# Changing a minibinder against a disease resistance LRR protein

The target was the disease resistance R13L4/SHOC-2-like LRR domain-containing protein from Bilateria.

Target sequence, possibly a single domain: MRRNDKNQRKEHHHSAPPEEGTEMSYVDKGISNFGQLHLNYENSRLTNLTLSHNKITLLPSNISDLTSLESLNLWNNHIEELPATISALPNLKLLNVGMNRLNKLPRGFGSFQKLEILDLTYNNLNEHSLPGNFFFMPTLRALYLGDNDFEGFPEDVGHLTNLQILVLRENDIIDLPRQLGACNKLKELHIQAKKENLFENNFLFLG

Starting binder sequence: SRRARLLMDPITDAERALDRALQEAVAELARDPDTTNGEYIYVIAEVKSEHGFDNADIVLPDDGVTALVRLYDDDGRPLR

Folding the sequences together gives this model.
């Protein structure tokens, strides 16, 4: 009566369980694509999705159908590009795509309506990687761009009027734009220049 | 009236020169009551770089009058 009941197995051994709550976490599970998650894109209640330390290379273009999503953590994957639809996620407040392989962001990336925290640490981004509307995210409070390849930083940063935290460590930046003064709520600035870049950028030995 | 403070005691001539320059720059900014947080941070960042201290964290506490400046060496360690 209890032993190896197929009905019991059927109830517990359907393919990966359907999306059950508001939070899902698949850390270090060898996930390579979103199809392995079996998400319900039509009626999703998911607010928090943690997929750090996986092998994801691409996000699906229907990612924006996860309309309840507030937090997406993709730290330490193999992502080389983001779908243009990522910024159509209507409730996203936190996006972490740090420690990936990004060298550009999609057109219209600044179209997030509610994004507060953006972590792009440990990628291959530079000032030319940012789309024209990137700095027009009035909800952004914290921007992490450490360990990228910035040599200068765009003047448009002054449009981030709610920005409180800016992290630019381990880039090649020598000069900050004076328009940073327009960030009326800025509380923290973290900058460290790479030692070898300092020599290259200063040209102090031309004499 | 806002101030700037290094999070270590300045010992070398360069550190003492920076400490004085930060106090002067912040006092000048404070004469304008409309000076923004961004302006304080930008000026502090420029003054420290002009004095050869390229690596820093600059933090304005919520209700603090004093901007806190932590300097770092080239290996990412706090300067004392």
């Amino acid at each position: 009566m209890r032993r190896n009941d197929k009905n019991q197995r059927k109830e517990h051994h359907h393919s990966a369980p359907p999306e059950e709550g508001t939070e899902m976490s698949y850390v270090d599970k060898g996930i390579s694509n979103f199809g392995q998650l079996h998400l319900n894109y039509e009626n999703s209640r998911l607010t928090n999705l943690t997929l750090s330390h996986n092998k994801i290379t691409l996000l699906p273009s229907n990612i924006s159908d996860l309309t309840s999503l507030e937090s997406l953590n993709l730290w330490n994957n193999h992502i080389e590009e983001l779908p243009a639809t990522i910024s159509a996620l209507p409730n996203l407040k936190l996006l972490n795509v740090g420690m990936n392989r990004l060298n550009k962001l999609p057109r219209g990336f600044g179209s997030f309506q509610k994004l507060e925290i953006l972590d792009l640490t440990y990628n291959n981004l530079n000032e030319h990687s940012l789309p024209g509307n990137f700095f027009f995210m009035p909800t952004l409070r914290a921007l992490y761009l450490g360990d990228n390849d910035f040599e200068g930083f765009p003047e448009d940063v002054g449009h981030l009027t709610n920005l409180q935290i800016l992290v630019l460590r381990e880039n090649d930046i020598i000069d900050l734009p004076r328009q940073l003064g327009a960030c009326n709520k800025l509380k923290e600035l973290h900058i460290q220049a790479k030692k070898e870049n300092l020599f290259e950028n200063n040209f102090l030995f031309l004499g | 009236s806002r101030r700037a403070r290094l999070l270590m005691d300045p010992i070398t001539d360069a550190e003492r020169a920076l400490d004085r320059a930060l106090q002067e720059a912040v006092a000048e900014l404070a004469r304008d009551p409309d000076t923004t947080n961004g302006e304080y941070i930008y000026v502090i960042a420029e003054v420290k770089s002009e004095h050869g201290f390229d690596n820093a964290d600059i933090v304005l506490p919520d209700d603090g009058v004093t901007a806190l400046v932590r300097l770092y060496d080239d290996d990412g360690r706090p300067l004392r």

All structures and binding outcomes described here were predicted by computation, not measured.

## Variant 1: I41V, D54E and L60F

With I41V, D54E and L60F, the binder was predicted to bind worse than the starting design. Its helix 2 residue Ile41 had rested against target Leu186, Lys187 and Leu189. In the binder's loops, Leu60 had formed a backbone hydrogen bond with target Lys187, while Asp54 made only marginal contact. The variant could not be placed reliably, leaving the cause uncertain.

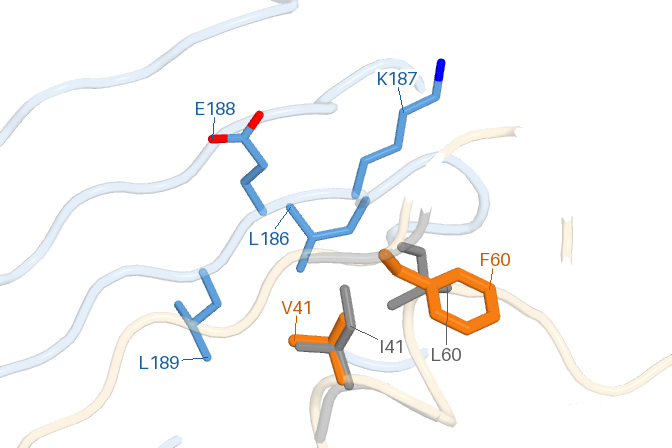
I41V and L60F near target Leu186 to Leu189, with old side chains gray, new ones orange and target residues blue. Dashes in these pictures mark polar contacts in a single prediction; the discussion ignores those that don't recur across predictions.

## Variant 2: A45V and I58V

Predicted affinity fell sharply when A45V and I58V were made in the starting design. Binder Ala45, in helix 2, had grazed target Leu176 and Leu189, and Ile58, in strand 2, had paired with the Leu189 backbone. No dependable complex emerged to show which valine mattered.

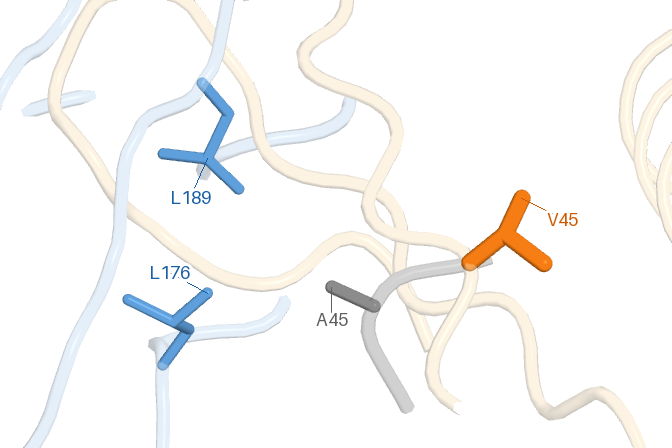
A45V overlaid on the earlier pose, beside target Leu176 and Leu189.

## Variant 3: K48E and D57E

The pair K48E and D57E was strongly disfavored relative to the starting design. Binder Lys48, in helix 2, had leaned on target Ile191. Asp57, in strand 2, had formed a salt bridge with target Arg169 and a hydrogen bond with His190. Either the charge reversal or the longer acid may have interfered, but the variant's binding mode was unresolved.

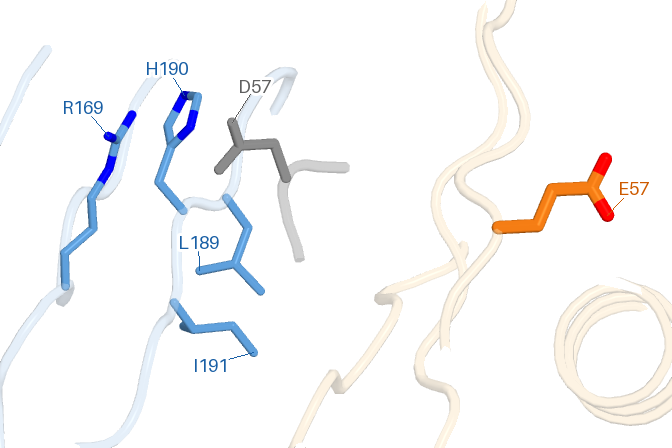
D57E overlaid on the earlier pose, near target Arg169 and His190.

## Variant 4: Y42W, K48L and D54N

Combining Y42W, K48L and D54N greatly improved the modelled interface, and all three were carried forward. In binder helix 2, Tyr42 had lain against target Leu176, Pro177 and Arg178. The larger Trp42 kept those contacts, reached Leu180 and hydrogen-bonded to the backbone at Leu176 and Pro177.

Binder Leu48 had no lasting contact, and Asn54 only brushed the target. Tryptophan was thus a plausible contributor, although its effect was not isolated.

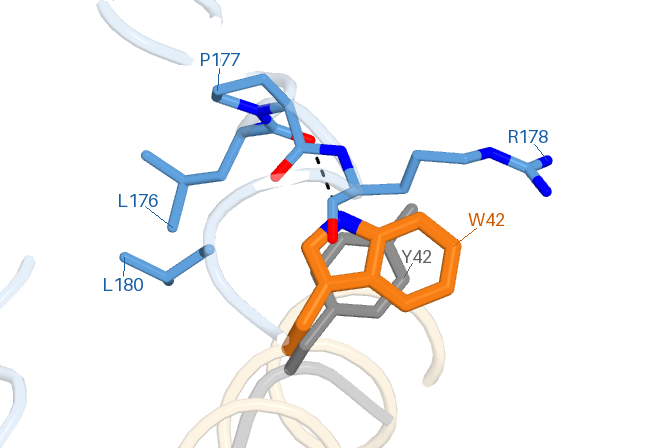
Y42W with target Leu176, Pro177, Arg178 and Leu180.

## Variant 5: N37D and A45T

Adding N37D and A45T to helix 2 of the best design so far decreased predicted affinity. Binder residue 37 traded a hydrogen bond to the target Leu186 backbone for a salt bridge with Lys187, and Thr45 met target Leu176. However, binder Trp42 lost its Leu176 hydrogen bond and Leu180 contact, and binder Arg2 came near the similarly charged Lys187. These costs may have outweighed the gains.

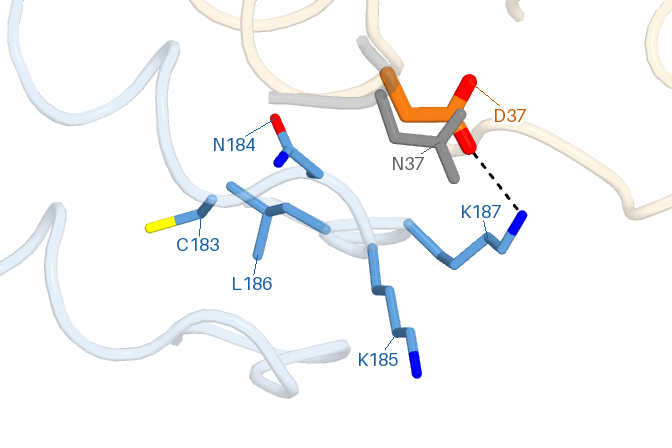
N37D beside target Cys183 to Lys187.

## Variant 6: N37D, D62N and G76L

The variant carrying N37D, D62N and G76L was predicted to bind far worse. Binder Asp37 again paired with target Lys187, with binder Arg2 nearby, but neutralizing loop residue Asp62 removed its own salt bridge to that lysine. Leu76, also in a binder loop, gained contact with target Glu170 and Gln192, apparently without compensating.

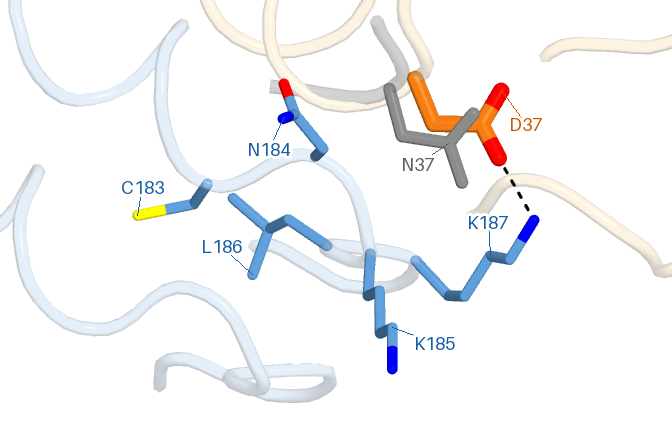
N37D near target Asn184, Leu186 and Lys187.

## Variant 7: W42M and L60D

The modelled interface deteriorated severely with W42M and L60D, and no reliable placement was found. The binder lost the ring that had covered target Leu176 to Arg178, and acquired a charge where its backbone had bonded to target Lys187. Either could have been responsible.

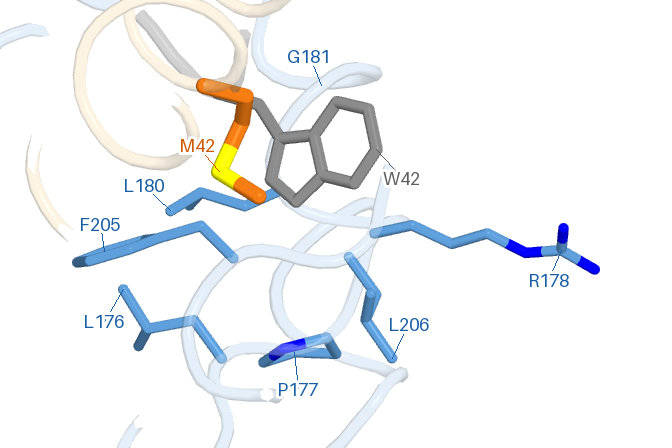
W42M with target residues including Leu176, Pro177, Arg178 and Leu180.

## Variant 8: D57S

On its own, D57S increased predicted affinity and became part of the best design so far. Binder Ser57 still touched and hydrogen-bonded to target His190, but gave up the salt bridge with Arg169. A small neutral hydroxyl may have been cheaper to shield from water than a carboxylate: a salt bridge does not always repay that cost.

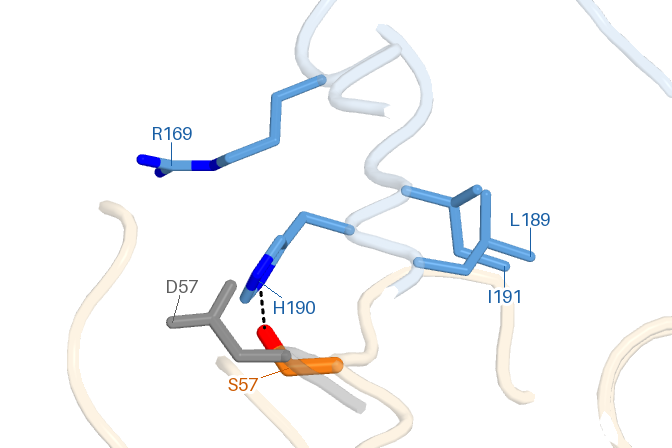
D57S beside target Arg169 and His190.

## Variant 9: G38E

The calculation strongly disfavored G38E. Gly38, in binder helix 2, had approached closely enough to form a backbone hydrogen bond with target Cys183. Glutamate probably crowded this spot, though there was no trustworthy structure to confirm it.

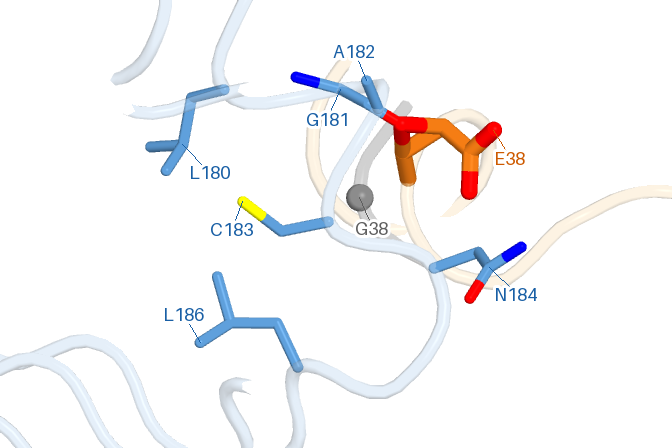
G38E near target Leu180 to Asn184 and Leu186.

## Variant 10: E15N

E15N, in binder helix 1, caused a large decrease in predicted affinity. The binder shifted on the target, yet neither the old nor the new residue made sustained contact, so the contacts did not explain the result.

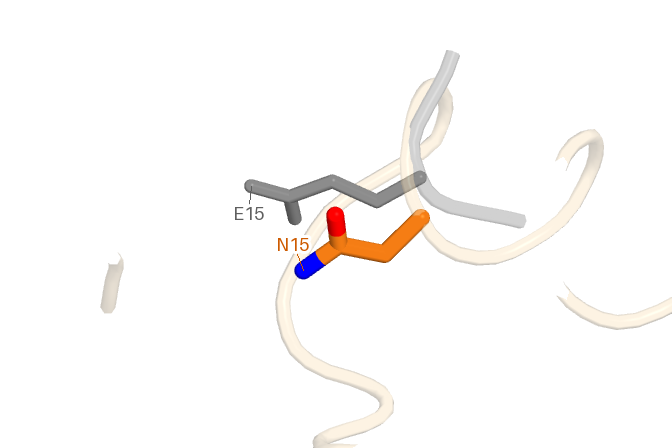
E15N, with the old binder overlaid on the new pose and no target residue close enough to draw.

## Variant 11: E39M and Y72K

With E39M and Y72K, predicted binding was much worse. Met39, in binder helix 2, settled against target Gly181, which glutamate had only skimmed. Position 72, in strand 3, had no stable target contact before or after. Neither observation accounted for the loss.

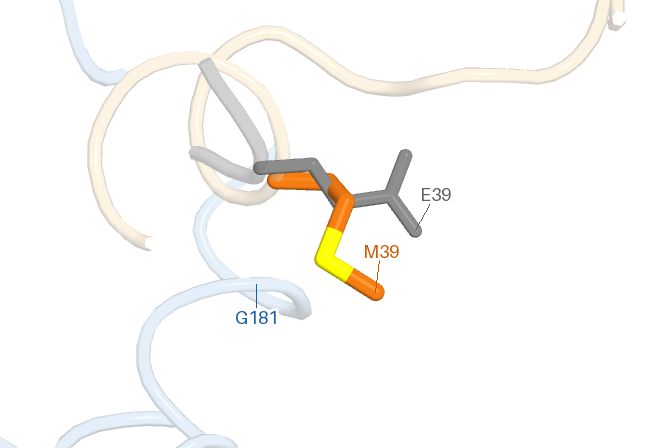
E39M beside target Gly181.

## Variant 12: I41M, N54S and L79F

Together, I41M, N54S and L79F were disfavored. Binder Met41 retained isoleucine's partners and added target Glu188. In the binder's loops, Ser54 remained peripheral and Phe79 found no steady partner. Isoleucine's more rigid shape may have fitted better, but the changes were not tested separately.

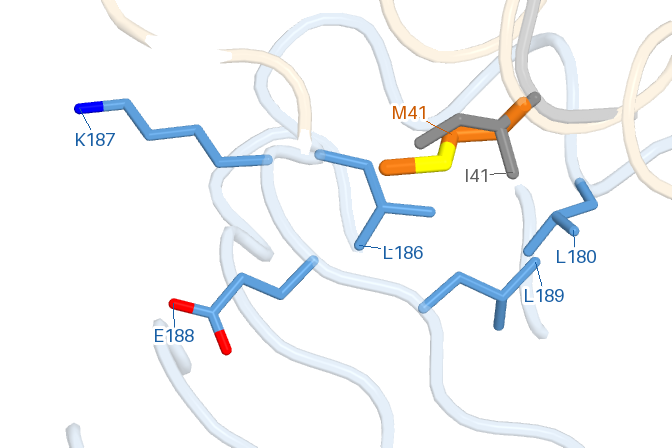
I41M with target Leu180 and Leu186 to Leu189.

## Variant 13: N54Y

N54Y left predicted affinity essentially unchanged and was not kept. Where asparagine had made only glancing contact, binder Tyr54 lay against target Ile174 and Leu198 and formed a backbone hydrogen bond with Ala193. Added contacts alone were a poor guide to the outcome.

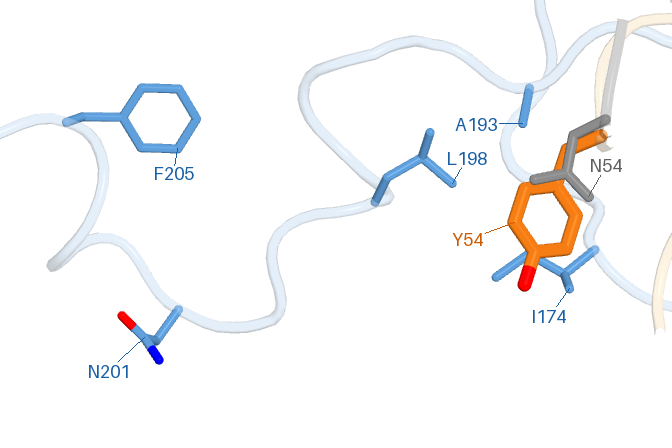
N54Y near target Ile174, Ala193 and Leu198.

## Variant 14: N54I, A56G and I58N

Predicted affinity dropped steeply with N54I, A56G and I58N, and the binder had no well-defined position. Its Ala56 and Ile58 had paired with the backbones of target Ile191 and Leu189, respectively. Glycine and asparagine generally support strands poorly and may have loosened this pairing, though a role for Ile54 could not be excluded.

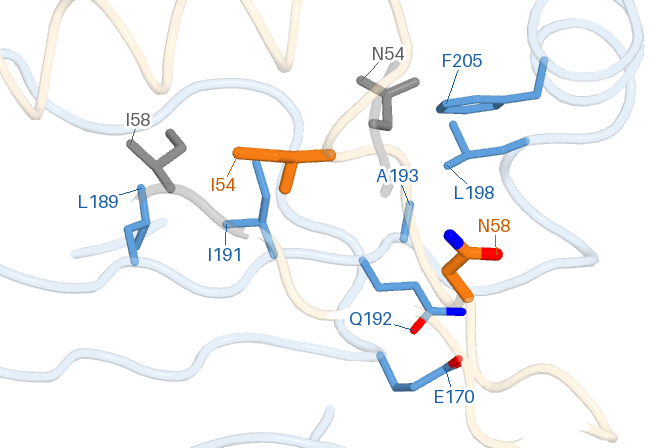
I58N and N54I overlaid on the earlier pose, near target Leu189, Ile191 and Ala193.

## Variant 15: W42Y and A56Y

The binder with W42Y and A56Y was predicted to bind better and became the best design so far. Its restored Tyr42 kept target Pro177 and Arg178 but lost Leu176. Binder Tyr56 preserved the backbone bond with target Ile191 and added packing against that hydrophobic residue. This packing may have driven the gain, but neither change was tried alone.

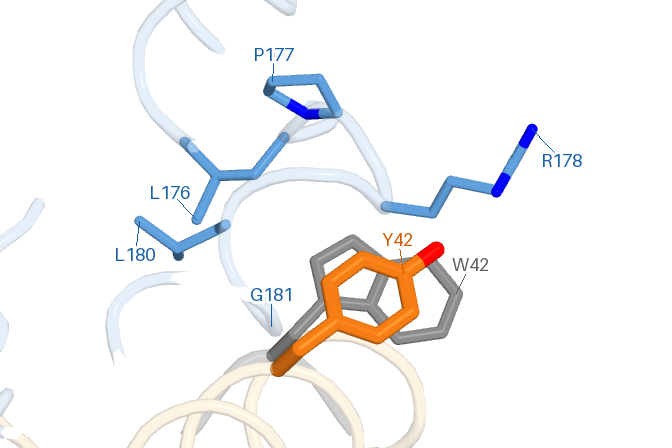
W42Y beside target Leu176, Pro177 and Arg178.

## Variant 16: G38F

The modelled interface deteriorated with G38F. Binder Phe38 reached target Leu180, Gly181 and Phe199, but the backbone bond with Cys183 disappeared and the binder moved. Although new contacts formed elsewhere, binder Thr36 and Asn37 lost their hydrogen bonds to target Asn184 and Leu186. As with glutamate, there seemed to be too little room for the side chain.

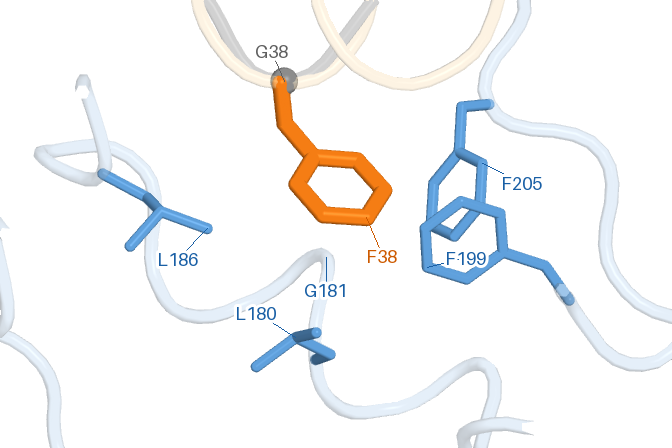
G38F near target Leu180, Gly181 and Phe199, with the old binder overlaid on the new pose.

## Variant 17: S49Y, D62W and G76N

Introducing S49Y, D62W and G76N decreased predicted affinity. In binder helix 2, Tyr49 replaced serine's hydrogen bond to target Asp175 with packing against Ile174 and Asp175. Binder Asn76 gained a hydrogen bond to target Gln192, but Trp62 forfeited the Lys187 salt bridge and Thr36 lost its bond to target Asn184. The polar losses may have dominated.

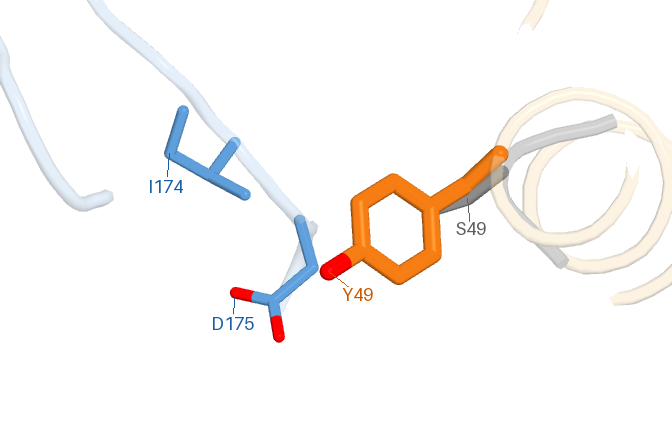
S49Y beside target Ile174 and Asp175.

## The final design

Variant 15 was the best overall and was predicted to bind far better than the starting design, with a confidently modelled interface. It carried K48L, D54N, A56Y and D57S, with position 42 back at tyrosine.

Final binder sequence: SRRARLLMDPITDAERALDRALQEAVAELARDPDTTNGEYIYVIAEVLSEHGFNNYSIVLPDDGVTALVRLYDDDGRPLR

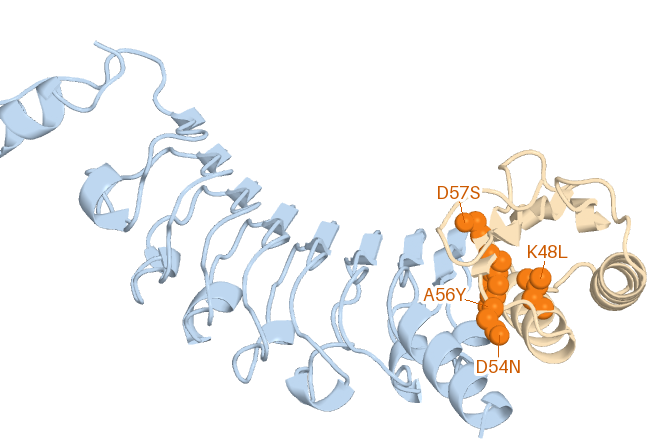
The final complex, with the target pale blue, the binder pale orange and side chains that differ from the start as orange spheres.

## What this target wants from a binder

The predictions favored backbone pairing of binder residues 56, 58 and 60 with target Ile191, Leu189 and Lys187. Along this stretch, the preferred design had an aromatic Tyr56, a small polar Ser57 facing target His190, and hydrophobic Ile58 and Leu60. Of the retained changes, only D57S was shown to help by itself.

In binder helix 2, the calculation favored glycine at 38 beside target Cys183, isoleucine at 41 against target Leu186 and Leu189, and an aromatic ring at 42 over target Pro177 and Arg178. Polar contacts completed the interface: binder Thr36, Asn37 and Ser49 hydrogen-bonded to target Asn184, Leu186 and Asp175, while binder Asp62 and Asp75 paired with target Lys187 and Lys195.

The predictions argued most directly against large side chains at binder position 38 and, for unexplained reasons, E15N. Variants that introduced Asp37 or replaced Ala45, Ile58, Leu60 or Asp62 were also disfavored, though always alongside other changes.